Scientist: The target is an ASCH domain-containing protein: MDAMNRIWTPDQELRALSWKQPYGELMLYGKIETRTWPTKYRGWVLMCASKHPYFTDQLKRISGVDQIWRMGDYLPENPSHYEGNAFAIGYLVDCRPMQKEDENNCFVQYHPDLFCHVYENTHPINLIPWKGSQGWKKVDEATKKLIKYL

The starting design is a 93-residue minibinder: MKELNKLEKELYKDLNLEQAKKVVKKVIKVFVKNEKVKKFFAKLGKSEEEVEKELLNKIEEAEKEFSDDKIVATKIVKFAKVMVLMIRELEKQ

Predicted starting complex, target first:
Amino acid sequence: MDAMNRIWTPDQELRALSWKQPYGELMLYGKIETRTWPTKYRGWVLMCASKHPYFTDQLKRISGVDQIWRMGDYLPENPSHYEGNAFAIGYLVDCRPMQKEDENNCFVQYHPDLFCHVYENTHPINLIPWKGSQGWKKVDEATKKLIKYL
Amino acid sequence: MKELNKLEKELYKDLNLEQAKKVVKKVIKVFVKNEKVKKFFAKLGKSEEEVEKELLNKIEEAEKEFSDDKIVATKIVKFAKVMVLMIRELEKQ
């Protein structure tokens, strides 16, 4: 059926995956996700912001005020707002090796080890406290009942 | 940390350019006075005064580069949000 009409409902499967900020929030702005691993999963994903701040790694790249300014250009509106919470649901439609022309949509530089994970129908939800984990996690029925589309 | 939390909340409000400049300048002062930040920039050969001057100059450059006050306000607010994140990360180390 038409991807543009997809809406998640609680009777459907939902898997959770964690993002480091700011890349979680960027999914709400159409980011193509990149991971070092491919997946055969296609379906609904609960998008969760990790408590482990990505910013620690970015501090190693700061060499002056100019870099602080440039980091602001890529900072989503609410970089710390989502940490430790599920914040959105989206539908994983495709997984393919990254190409150079994907850089703008991925918000990261091309690397041959990266796979694009392409989502559609990504929509914000009420924030739900979420304990992060490595890889995919099935969302239980109790958590599904707490989800409200914004 | 109490002042930082207050300033962080203000950065998330809908600010016009003059309001944004006032909040951002306060964030700059807190940032350059922070002991971990001073140590960070000292390793790069920069004094507190040099860093503050460079940070304030970015506001002036943005005002010259962009004619739309809302664009300038957005950019300097995001600039300040990065400074808040730096303080919080450096304090953890």

Where do they meet?

Colleague: Mainly where binder helices 3 to 5 cover the target's hydrophobic Phe55, Leu59, Ile62, Val65, Ile68 and Trp69. The target's Asp66, Asp73 and a loop from Leu75 to Pro79 border that patch. All structures and outcomes here are computed rather than measured, so real binding may differ.

Scientist: The first candidate puts methionine in place of binder Leu55 and Lys58, and glutamate in place of Leu85. The first two touch target Val65, the lysine also reaching Asp66 and Trp69, while Leu85 touches target Phe55 and Pro79. Does this weaken or strengthen binding?

Colleague: Neither; predicted binding is about steady. The salt bridge to target Asp66 goes and the glutamate rests against target Tyr54, so the lost contacts seem dispensable or compensated. The starting design remains the template, the best so far on which each candidate builds.

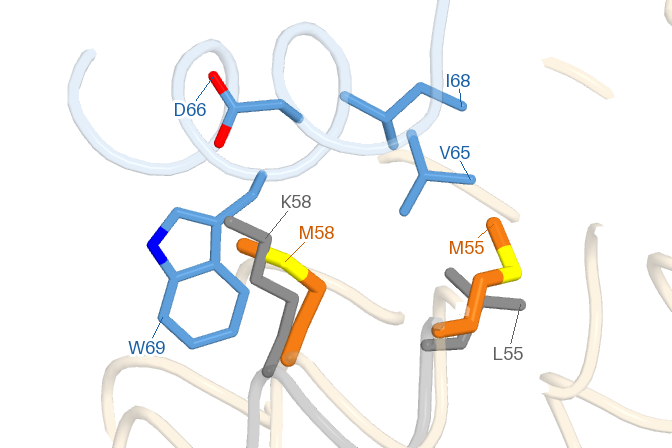
Methionine in place of binder Leu55 and Lys58 near target Val65, Asp66 and Trp69, with old side chains gray, new ones orange and target residues blue. Here and below, any dashes link polar atoms that lie close in one sampled model; the text follows the consensus of the predictions, so the two can differ.

Scientist: Binder Met86 touches target Phe55, Leu59, Ile62 and Ile68. Tell me whether valine in its place gains or loses affinity.

Colleague: Neither; computed affinity is about unchanged, and the template stays. Valine reaches only target Leu59, suggesting methionine's wider reach adds little.

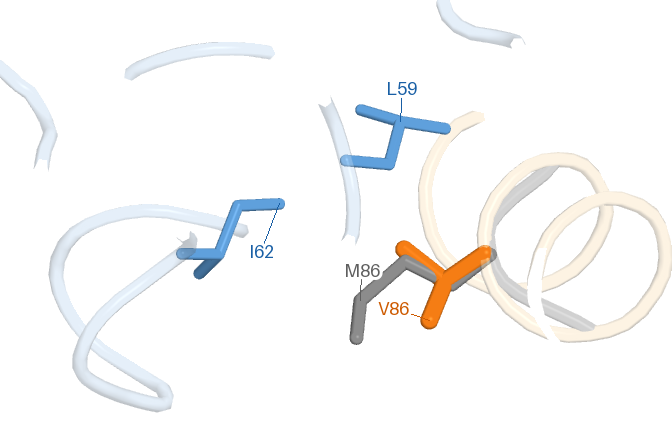
Valine in place of binder Met86 near target Leu59 and Ile62, with the old binder laid onto the new pose.

Scientist: Would I regret ordering tryptophan in place of both Glu54 and Met86, with arginine in place of Met83? Glu54 rests on target Val65, and Met83 grazes target Ile68.

Colleague: Probably; predicted binding gets far worse, with no reliable pose. Bulk or charge beside the hydrophobic patch could be responsible, but the substitutions can't be separated.

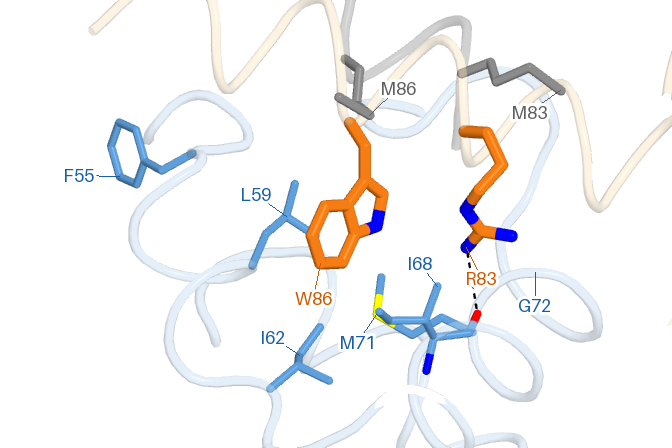
Tryptophan in place of binder Met86 and arginine in place of Met83, near target Leu59, Ile62 and Ile68.

Scientist: Does binding survive phenylalanine alone in place of Met86, on that same patch?

Colleague: Yes, and it is predicted to improve, making this the template. The ring keeps target Leu59, Ile62 and Ile68, and binder Leu85 gains target Leu59, though some other contacts lapse. A rigid ring may fit better than a flexible chain.

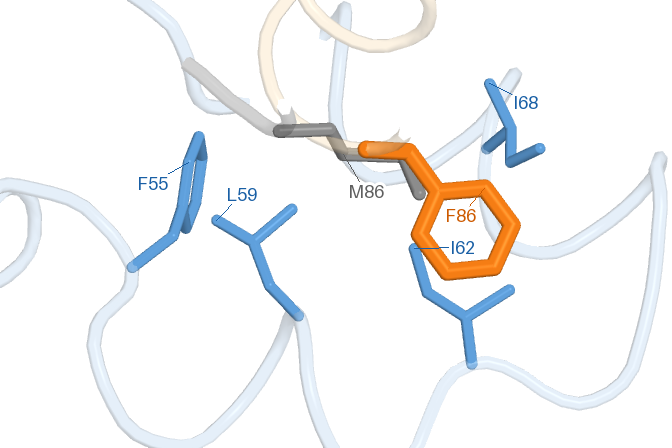
Phenylalanine in place of binder Met86 near target Phe55, Leu59, Ile62 and Ile68.

Scientist: Now histidine in place of that Phe86, plus alanine in place of binder Val30 and glutamate in place of Asp69, both without steady target contacts. Keep or toss?

Colleague: Keep; predicted binding improves greatly, and all three enter the template. His86 touches target Leu59 and Ile62, binder Leu44 regains target Ser63, and the other two substitutions stay off the interface. A smaller, polar ring may suit this spot, though this candidate alone can't assign credit.

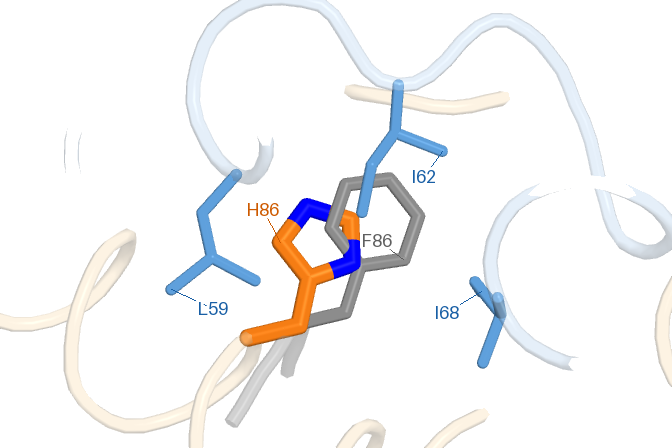
Histidine in place of binder Phe86 near target Leu59, Ile62 and Ile68.

Scientist: Take arginine in place of Glu54 and Leu85, and glutamine in place of Lys92. Glu54 touches target Val65, Leu85 covers target Phe55 and Leu59, and Lys92 brushes target Pro53. Is the effect on affinity positive, negative, or null?

Colleague: Strongly negative in the prediction, with no dependable pose. One possibility is that arginine's charge sits badly on the hydrophobic surface Leu85 covers.

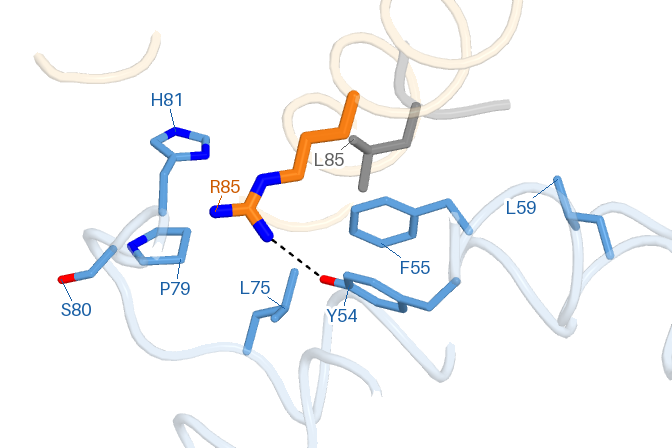
Arginine in place of binder Leu85 near target Tyr54, Phe55 and Leu59.

Scientist: Consider methionine in place of Phe41, glutamine in place of Glu54 and asparagine in place of Glu89. The originals touch target Gly64, Val65 and Leu59, respectively. Does binding weaken or strengthen?

Colleague: It is expected to weaken sharply. The binder can't be placed with confidence, so contacts offer no explanation.

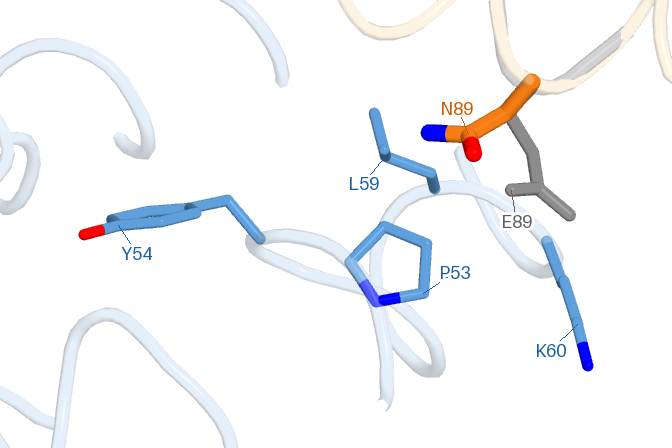
Asparagine in place of binder Glu89 near target Leu59 and Lys60, with the candidate laid onto the template's pose.

Scientist: Tell me whether methionine back in place of His86, against target Leu59 and Ile62, gains or loses affinity.

Colleague: It loses much of its predicted affinity. Methionine adds target Ile68, but binder Leu85 loses target Leu59. This isolates histidine's advantage over methionine here, perhaps because a compact ring helps seat its neighbour.

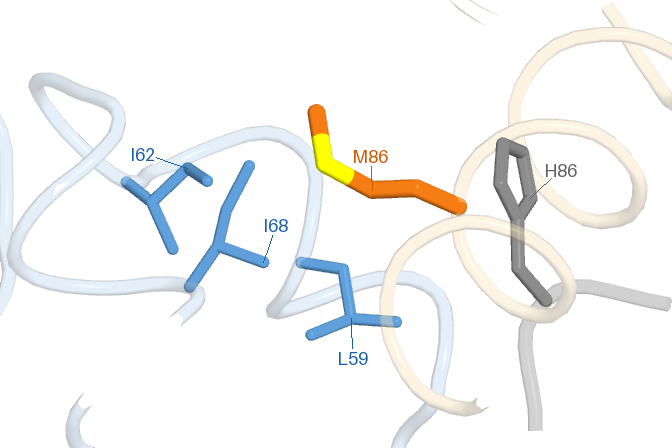
Methionine in place of binder His86 near target Leu59, Ile62 and Ile68.

Scientist: Binder Phe40 touches target Ile62, Val51 skims target Val65, and Ile76 meets target Trp69. Would I regret ordering histidine, threonine and alanine in their respective places?

Colleague: Probably; modelled binding gets far worse. His40 hardly reaches target Ile62, Thr51 stays marginal, and Ala76 loses target Trp69. Reduced hydrophobic packing is a plausible shared cause.

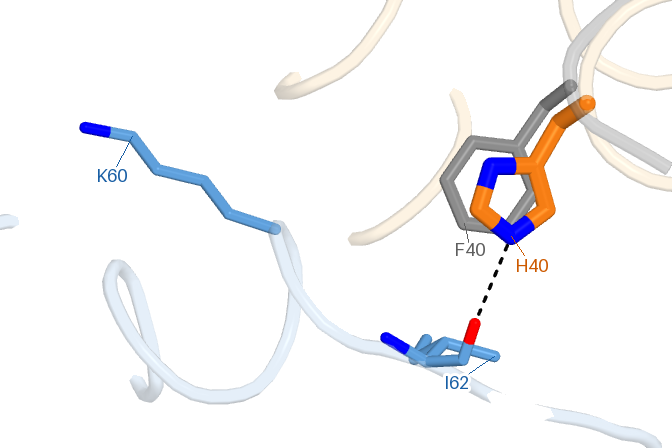
Histidine in place of binder Phe40 near target Lys60 and Ile62.

Scientist: Does binding survive leucine in place of Met83, which only grazes target Ile68?

Colleague: No, predicted binding weakens greatly. Leucine actually packs more fully against target Ile68, so the contacts don't explain it. Its branched shape might disturb the binder's own packing.

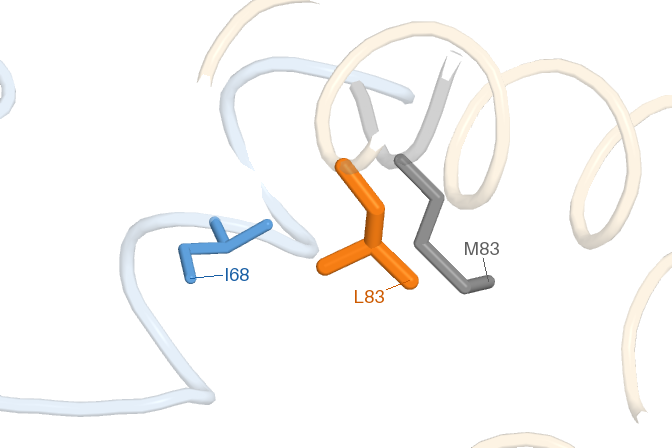
Leucine in place of binder Met83 beside target Ile68.

Scientist: Next, alanine in place of Leu44, valine in place of Phe79 and phenylalanine in place of Leu85. Leu44 touches target Ser63; Phe79 spans target Val65, Ile68 and Trp69; Leu85 covers target Phe55 and Leu59. Keep or toss?

Colleague: Toss; computed binding is far worse, and the pose shifts. Ala44 loses contact, Val79 meets target Trp69, Gly72 and Asp73, and Phe85 moves to target Tyr54 and Pro79. Redistributing bulk probably spoils the fit, even with every side chain still hydrophobic.

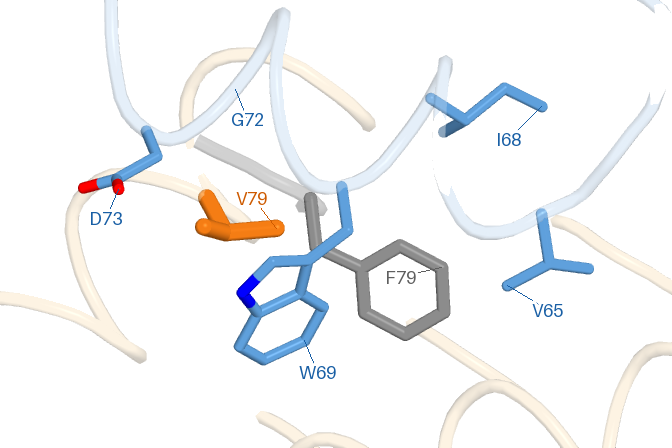
Valine in place of binder Phe79 near target Val65, Ile68, Trp69 and Asp73.

Scientist: Is the effect of alanine alone in place of Leu85, over target Phe55 and Leu59, positive, negative, or null?

Colleague: Strongly negative for predicted affinity. Alanine keeps target Phe55 but falls short of Leu59, suggesting that leucine's reach matters in this template.

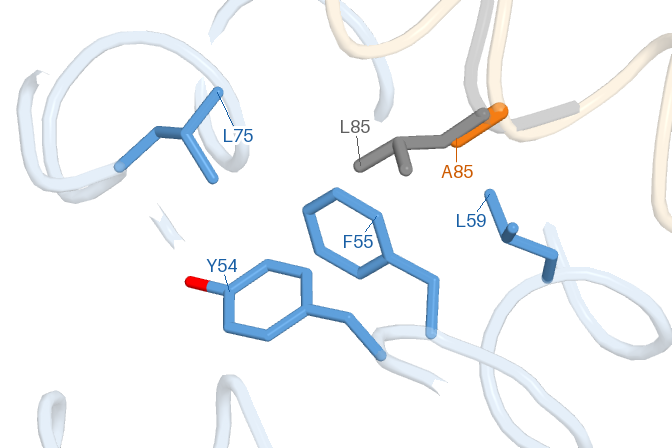
Alanine in place of binder Leu85 near target Phe55 and Leu59.

Scientist: Binder Leu44 touches target Ser63, Leu55 meets target Val65, and Val82 sits on target Ile68 and Met71. Do glutamine, alanine and serine in their respective places weaken or strengthen binding?

Colleague: They weaken predicted binding greatly. Gln44 and Ala55 scarcely reach the target. Ser82 hydrogen-bonds to the backbone of target Ile68 but loses Met71, and binder Lys78 loses its hydrogen bond to target Leu75. The new bond apparently can't repay those losses.

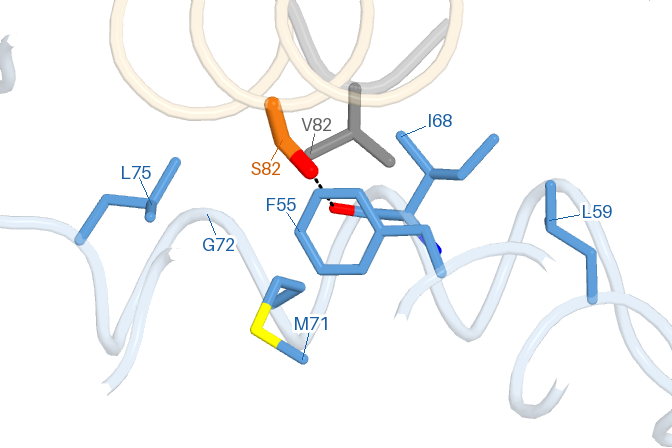
Serine in place of binder Val82 near target Ile68, Met71 and Leu75.

Scientist: Binder Tyr12 lies against target Pro79. Tell me whether leucine in its place gains or loses affinity.

Colleague: It loses modelled affinity. Leucine makes no lasting contact, probably lacking the reach and flat face that let an aromatic ring stack on proline.

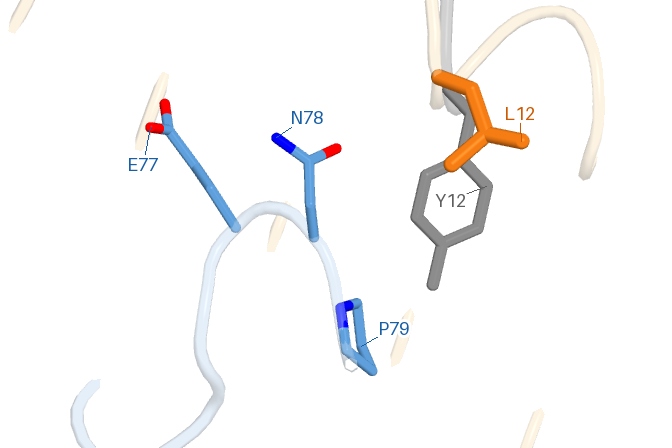
Leucine in place of binder Tyr12 near target Asn78 and Pro79.

Scientist: Would I regret ordering glutamate in place of Lys6, valine in place of Ala30 and isoleucine in place of Val77? None of these binder residues steadily touches the target.

Colleague: Probably; predicted binding gets worse. The replacements make no steady contact either, so the cause may be indirect, through helix packing or charge.

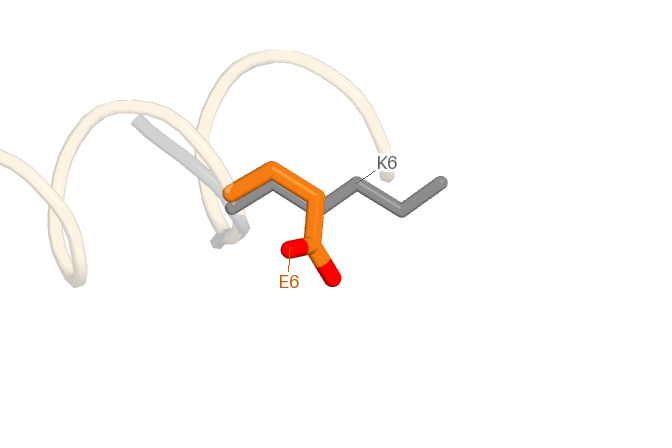
Glutamate in place of binder Lys6, with no target residue close enough to draw.

Scientist: Does binding survive lysine in place of Tyr12, serine in place of Phe40 and phenylalanine in place of Lys92? The originals touch target Pro79, Ile62 and, faintly, Pro53, respectively.

Colleague: No, it is predicted to weaken. Ser40 keeps target Ile62, which other binder residues also move against, but Lys12 and Phe92 lack steady contacts. Binder Lys81 loses its hydrogen bond to target Glu77, so a looser hold on the loop may contribute.

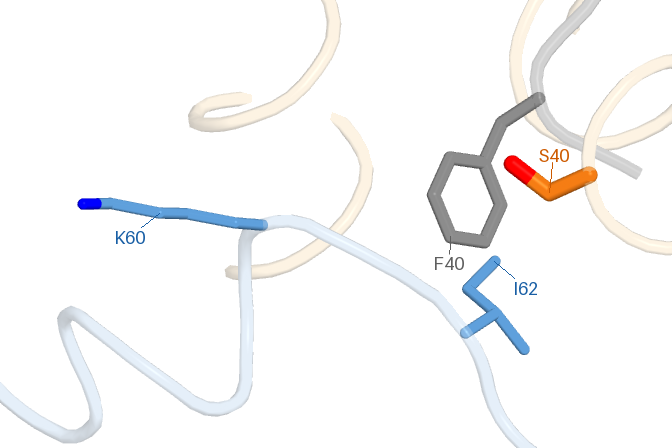
Serine in place of binder Phe40 near target Lys60 and Ile62.

Scientist: Methionine in place of Lys81, which lies on target Leu75 and hydrogen-bonds to the backbone of target Glu77: keep or toss?

Colleague: Toss; expected binding worsens greatly. Methionine preserves the packing but can't donate that hydrogen bond, which suggests lysine's charged tip matters.

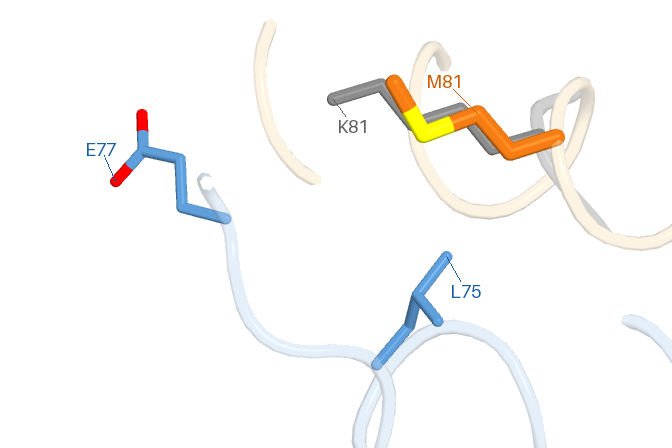
Methionine in place of binder Lys81 near target Leu75 and Glu77.

Scientist: Which design comes out best overall?

Colleague: The template with alanine in place of Val30, glutamate in place of Asp69 and histidine in place of Met86. Its interface is confidently modelled, and its predicted binding is far better than the starting design's: MKELNKLEKELYKDLNLEQAKKVVKKVIKAFVKNEKVKKFFAKLGKSEEEVEKELLNKIEEAEKEFSDEKIVATKIVKFAKVMVLHIRELEKQ

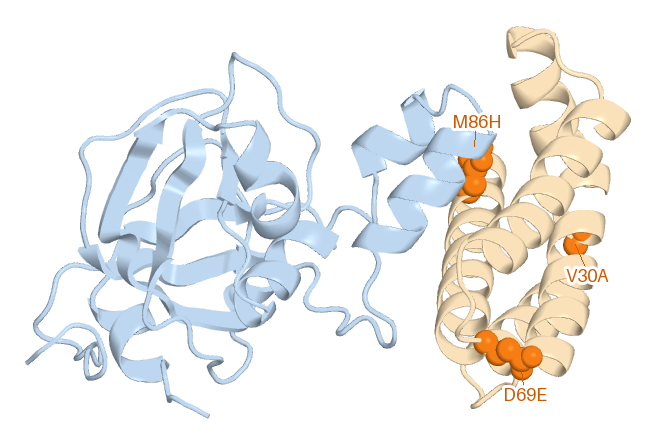
The final complex, target pale blue and binder pale orange, with side chains that differ from the start as orange spheres.

Scientist: So what does this target want from a binder?

Colleague: The predictions favor a compact ring at binder position 86, histidine in the best design, against target Leu59 and Ile62, with Leu85 beside it. They also favor keeping binder Met83, and holding the target's loop through Lys81's hydrogen bond and Tyr12's ring. Single substitutions support each of these.

Evidence from grouped substitutions is less direct, but points to hydrophobic binder residues Phe40, Ile76, Phe79 and Val82 over the target's Ile62, Val65, Ile68 and Trp69. The salt bridge to target Asp66 looks negotiable, at least in the starting design. The predictions discourage shrinking those hydrophobic side chains, crowding the patch with bulk or charge, and assuming that extra contact means a better fit.